Student: The target is the 50S ribosomal protein L7ae from unclassified Eubacteriales, or possibly one domain of it.

Target sequence: MNKALGMIGLAKRAGKITSGEFLCEKTIKNGQSHLIIIAADISENAKKAILNACSNYGVEYIEFSSSAELGKAIGADSRMVISVNDENFKNAILSKIERIDE

Starting minibinder: EAEEMLAELREVALAILEDDEATERAAREFFEERRRELEGLGGNPAARRRLIRELYEDVEDLMEAYRRRRPGRDFSSPERVLRRIKRRLFDQ

Predicted structure:
């Protein structure tokens, strides 16, 4: 089981996950987003829009997993953009991703 | 047609947001940007369809979020519209 996807699921159950381009842009702009996770299969237009928001508001982002896997982790069919709205969950998720790369 | 579905998705989003004026204003701007993008895709049916599917997913997420925030509120009317749009989008 992918430990990072499991942590994302836990963050969702704790109420610390927002998904979708509109709501994620809102969390970026209002300072609630600590990390944006972008599926590797995101469309170029959607990626450009979310990355511009991240750059303008100073929010960290990563490209990770697929829209199908991210959706499944949070109880949806498919999701291309997820916002992690808690610093501790951000750090836990990134720790799991770095271990996978090794 | 894509323009009609975009307008319907916007109406659903605004109905969901009726008690949240700041977010309603942001949603109006968001949908206007998407409408302009749709116009620019006039020669690309696949890209237009993808844009509408992405908007559908955004509104689906919005409804889930507001159901949690407004547990006593009746969402049946906007949900019925969203289901009709889903059928047009995925059963065609």

Where is the site?

Tutor: It centres on the target's helical Glu21, Phe22 and Leu23, with Lys12, Ser19 and the loops bearing Asp41 and Arg79 nearby. The binder faces it mainly with helices 2 and 3. All structures and binding effects here come from computer models, not measurements.

Student: Can I edit the binder's phenylalanine 30 to leucine without losing binding?

Tutor: No, predicted binding drops. Phe30, on helix 2, rests against the target's Glu21 and Phe22, a surface leucine probably covers less well. The variant has no reliable modelled placement.

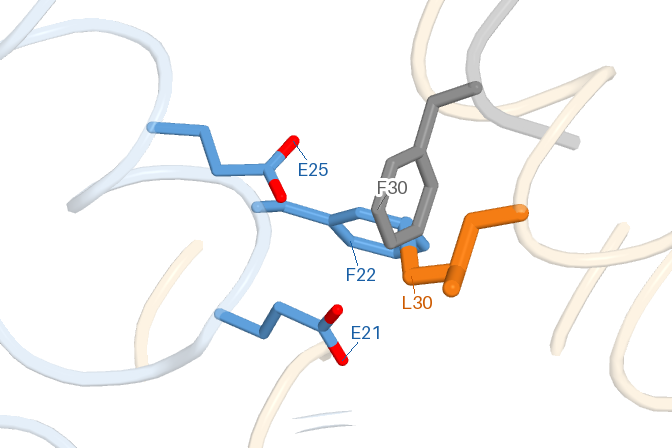
Phenylalanine 30 to leucine near target Glu21 and Phe22, with the old side chain gray, the new orange and target residues blue. Only one of the repeated predictions is pictured each time, with dashes for its possible hydrogen bonds; a bond that most other predictions lack is treated as absent in the text.

Student: Does arginine 34 to glutamate do anything to binding?

Tutor: Yes, it weakens predicted binding. Arg34, on helix 2, only grazes the target's Glu21. The new arrangement is uncertain, but neighbouring acids would plausibly repel.

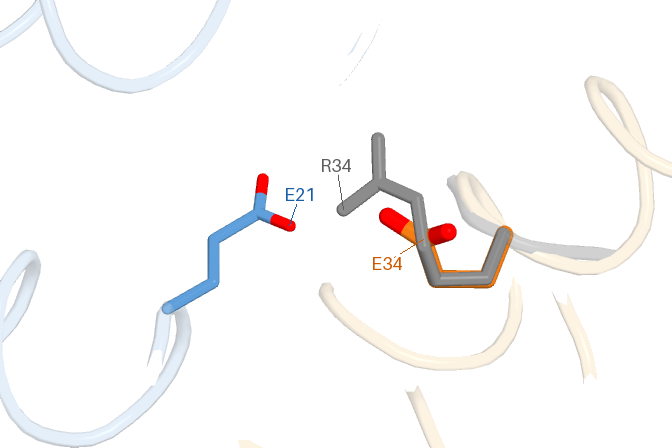
Arginine 34 to glutamate, overlaid on the earlier pose, near target Glu21.

Student: Is leucine 62 to phenylalanine better or worse than the current lead?

Tutor: Worse, as modelled, with no dependable pose. Leu62, on helix 3, packs against the target's Leu23, where a ring may be too bulky.

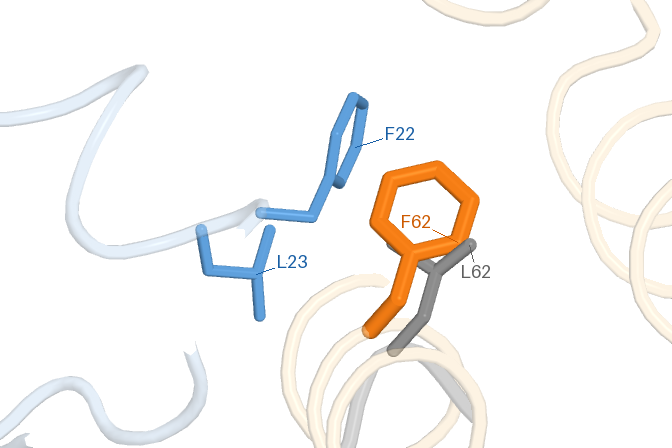
Leucine 62 to phenylalanine beside target Phe22 and Leu23.

Student: Can I safely combine glutamate 57 to lysine with aspartate 58 to arginine?

Tutor: No, binding likely drops, and the docking is unclear. On helix 3, Glu57 brushes the target's Ser78 and Arg79, while Asp58 hydrogen-bonds to its Glu21 backbone and contacts its Phe22. Lysine might repel Arg79, or arginine disrupt the backbone bond; the effects can't be separated.

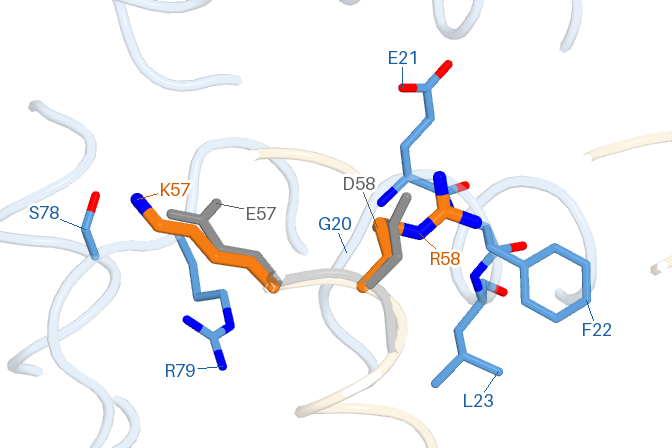
Glutamate 57 to lysine and aspartate 58 to arginine, overlaid on the earlier pose, near target Glu21, Phe22 and Arg79.

Student: Does threonine 23 to isoleucine affect binding?

Tutor: Yes, it is predicted to weaken it. Thr23, on helix 2, lies against the target's Phe22 and Lys26. Isoleucine is larger and lacks the hydroxyl, but without a trustworthy pose the cause stays open.

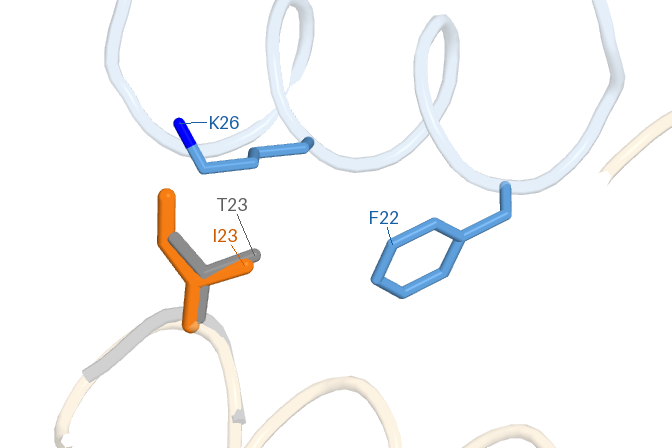
Threonine 23 to isoleucine, overlaid on the earlier pose, beside target Phe22 and Lys26.

Student: Tell me whether alanine 27 to glycine is better or worse.

Tutor: Worse, by prediction, and its placement is unsure. Ala27's methyl group meets the target's Phe22. Glycine removes that group and may also loosen helix 2.

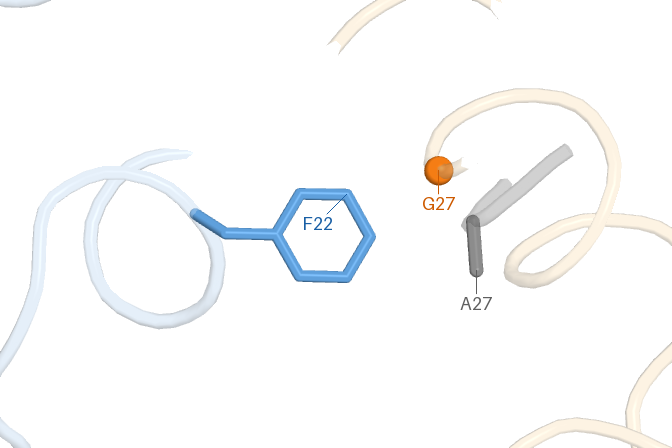
Alanine 27 to glycine beside target Phe22.

Student: Could I order arginine 50 to asparagine without worry?

Tutor: No, binding is expected to fall. Arg50, on helix 3, skims the target's Asp41, Ser43 and Met80. No clear pose emerges, though losing reach and positive charge near Asp41 could matter.

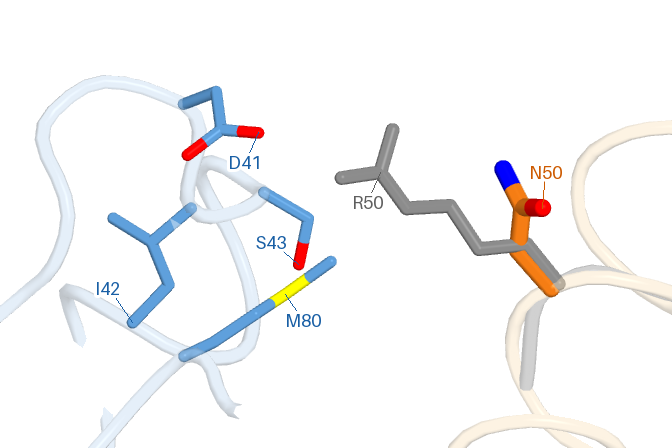
Arginine 50 to asparagine, overlaid on the earlier pose, near target Asp41, Ser43 and Met80.

Student: Does glutamate 54 to aspartate, with aspartate 58 to valine, change anything?

Tutor: Yes, computed binding weakens and the pose becomes doubtful. Glu54, on helix 3, hydrogen-bonds to the target's Ser43, which aspartate may not reach. Valine's side chain cannot replace Asp58's backbone bond. Either edit could be responsible.

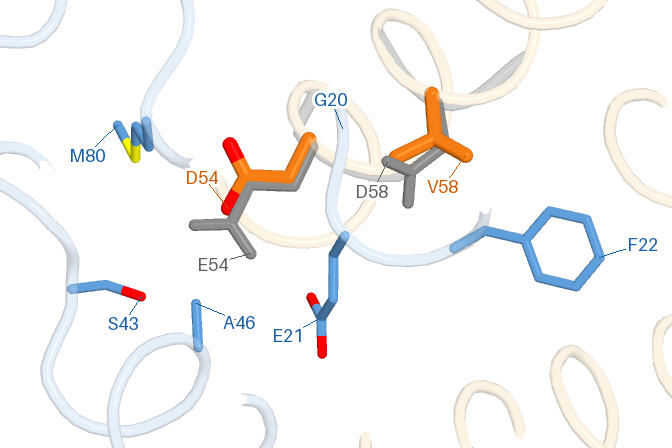
Glutamate 54 to aspartate and aspartate 58 to valine, overlaid on the earlier pose, near target Glu21, Phe22 and Ser43.

Student: Is arginine 50 to lysine, with aspartate 58 to glutamate, better or worse?

Tutor: Worse, the predictions say. Both keep their charge, so altered reach or shape near the target's Asp41 or Glu21 may be the trouble. With paired edits and no settled pose, I can't say which.

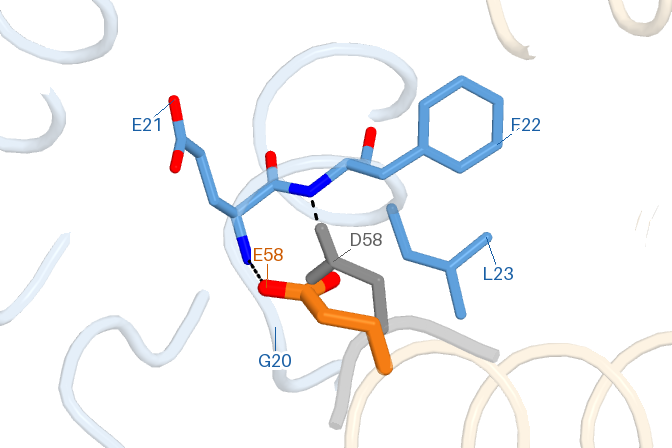
Aspartate 58 to glutamate beside target Gly20, Glu21, Phe22 and Leu23.

Student: Can I order glutamate 64 to aspartate without losing binding?

Tutor: Yes, predicted binding holds steady. Glu64, on helix 3, forms a salt bridge with the target's Lys12, which the shorter aspartate hardly reaches. That bridge seems dispensable, but the current lead keeps Glu64.

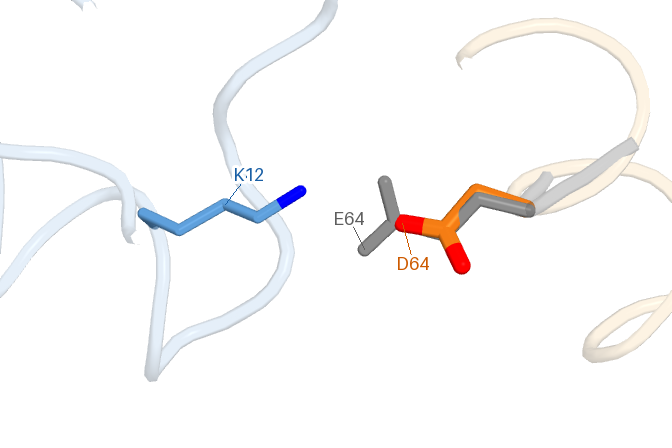
Glutamate 64 to aspartate near target Lys12.

Student: Does alanine 27 to isoleucine, together with glutamate 64 to aspartate, do anything?

Tutor: Yes, it weakens modelled binding and leaves the docking unresolved. Since Asp64 alone is neutral, suspicion falls on Ile27 crowding the target's Phe22. Given the glycine result, alanine seems to suit this space.

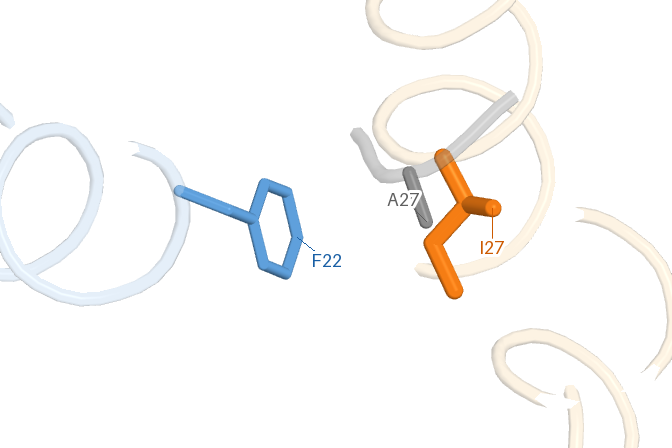
Alanine 27 to isoleucine, overlaid on the earlier pose, beside target Phe22.

Student: How does phenylalanine 30 to valine compare with the current lead?

Tutor: It is predicted to bind worse, with no firm pose. Like leucine, valine presumably cannot match the ring's coverage of the target's Glu21 and Phe22.

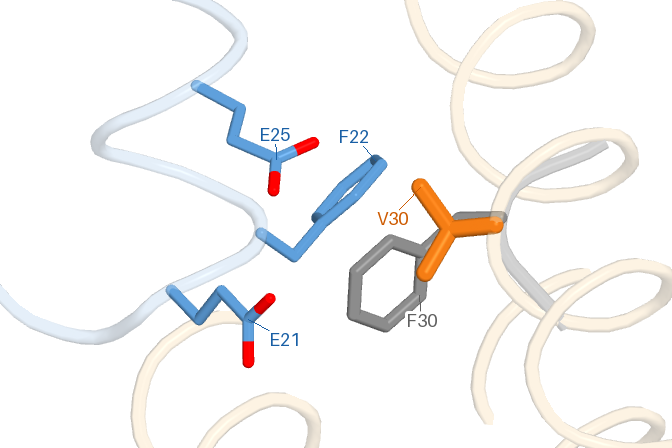
Phenylalanine 30 to valine, overlaid on the earlier pose, near target Glu21 and Phe22.

Student: Can I order arginine 34 to lysine without worry?

Tutor: Yes, predicted binding improves greatly. Where arginine only grazes the target's Glu21, lysine makes a salt bridge. The binder's Arg50 also gains a hydrogen bond to the target's Asp41 backbone, and its Asp58 settles against the target's Gly20. Well-placed positive charge seems to matter, which fits the glutamate result. This becomes the current lead.

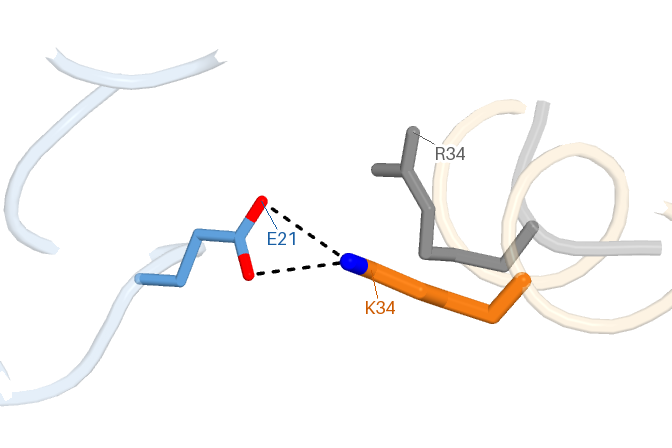
Arginine 34 to lysine beside target Glu21.

Student: Does glutamate 57 to glycine, with lysine 86 to arginine, affect binding?

Tutor: Yes, it strengthens predicted binding, and both edits are kept. In the current lead, Glu57 packs against the target's Ser78 and Arg79; glycine just brushes Arg79. On helix 4, Lys86 scarcely meets the target's Asp77, whereas arginine forms a salt bridge.

The binder's Asp58 gains a hydrogen bond to the target's Phe22 backbone and escapes the charge of its Glu21. Against that, the binder's Arg50 and Glu54 lose their hold on the target's Ser43, and its Glu60 nears the like-charged target Asp77. Neither edit can take sole credit.

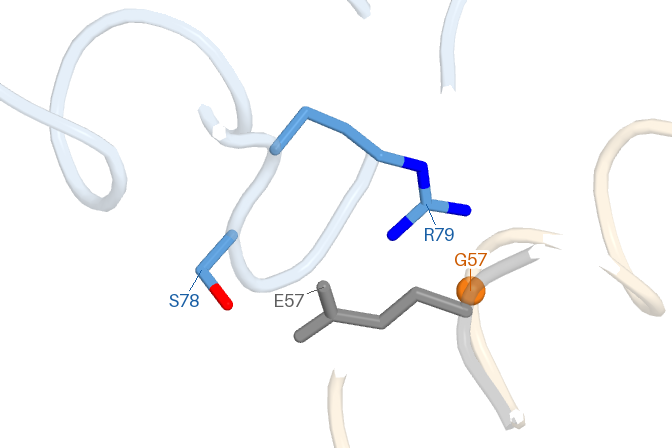
Glutamate 57 to glycine near target Ser78 and Arg79.

Student: Is aspartate 58 to glutamate, alone, better or worse?

Tutor: Worse, as computed. Glutamate keeps the packing on the target's Gly20 and the bonds to its Glu21 and Phe22 backbone, but presses against Glu21, bringing like charges together. Aspartate's shorter reach probably gives those bonds without that repulsion.

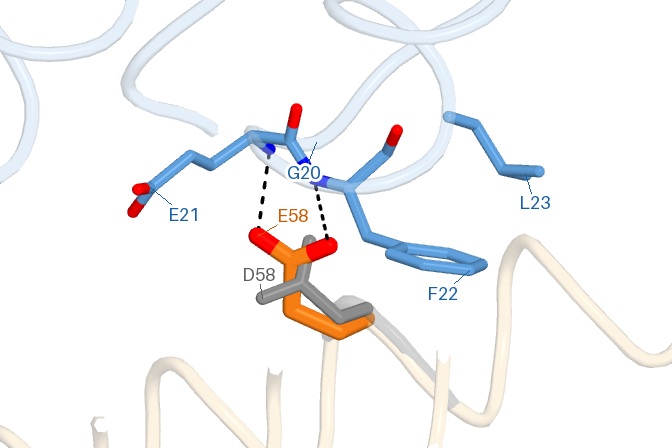
Aspartate 58 to glutamate beside target Gly20, Glu21 and Phe22.

Student: Can I safely order leucine 62 to isoleucine?

Tutor: Yes, binding is expected to improve. Leucine packs on the target's Leu23, while isoleucine also reaches its Phe22. The binder's Gly57 backbone gains a hydrogen bond to the target's Arg79 too. Given the phenylalanine result, shape seems more useful than bulk. Ile62 joins the current lead.

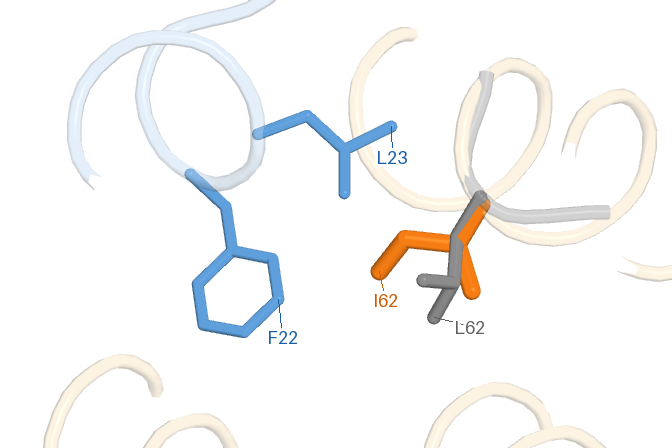
Leucine 62 to isoleucine beside target Phe22 and Leu23.

Student: Does alanine 26 to leucine in the binder do anything?

Tutor: Not really, it is predicted to be neutral and isn't kept. Both side chains touch the target's Phe22 from helix 2, so there seems to be room but little to gain. The binder's Arg69 also nears the target's Lys26, a like charge.

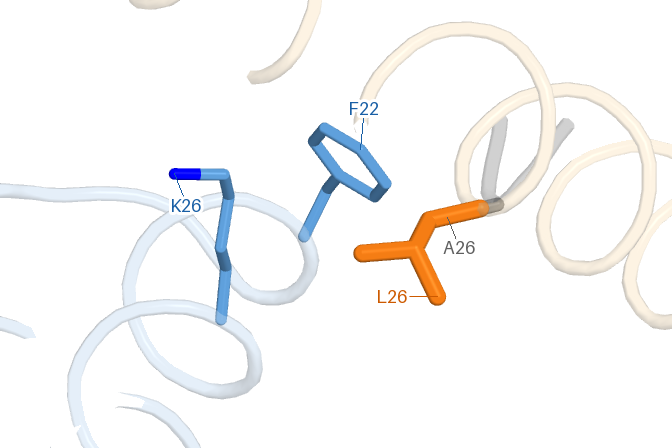
Alanine 26 to leucine near target Phe22 and Lys26.

Student: Which design comes out best overall?

Tutor: The one carrying Lys34, Gly57, Ile62 and Arg86. It is predicted to bind far better than the start, with a confidently modelled interface.

Final sequence: EAEEMLAELREVALAILEDDEATERAAREFFEEKRRELEGLGGNPAARRRLIRELYGDVEDIMEAYRRRRPGRDFSSPERVLRRIRRRLFDQ

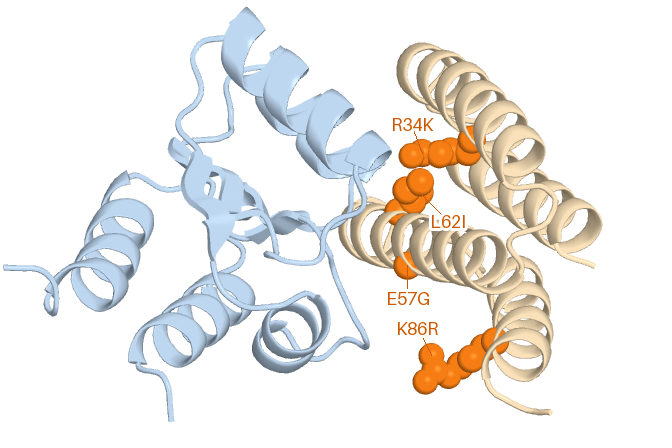
The final complex, with the target pale blue, the binder pale orange and side chains that differ from the start as orange spheres.

Student: So what does this target want from a binder?

Tutor: The predictions favor a close fit around the target's Phe22 and Leu23, supplied by the binder's aromatic Phe30, small Ala27, modest Thr23 and branched Ile62.

Around that core, they favor lysine at binder position 34 for the target's Glu21, short acidic Asp58 for the backbone of its Glu21 and Phe22, and Arg50 for its Asp41 backbone. Gly57 and Arg86, facing the target's Arg79 and Asp77, are favored as a pair. The binder's Glu60 and Asp61 also bridge to Arg79, though no variant tests them. Binder positions 26 and 64 look more forgiving.

The predictions argue against shrinking the binder's Phe30 or Arg50, resizing Ala27, adding bulk at 23 or 62, and placing glutamate at 34 or 58, close to the target's Glu21.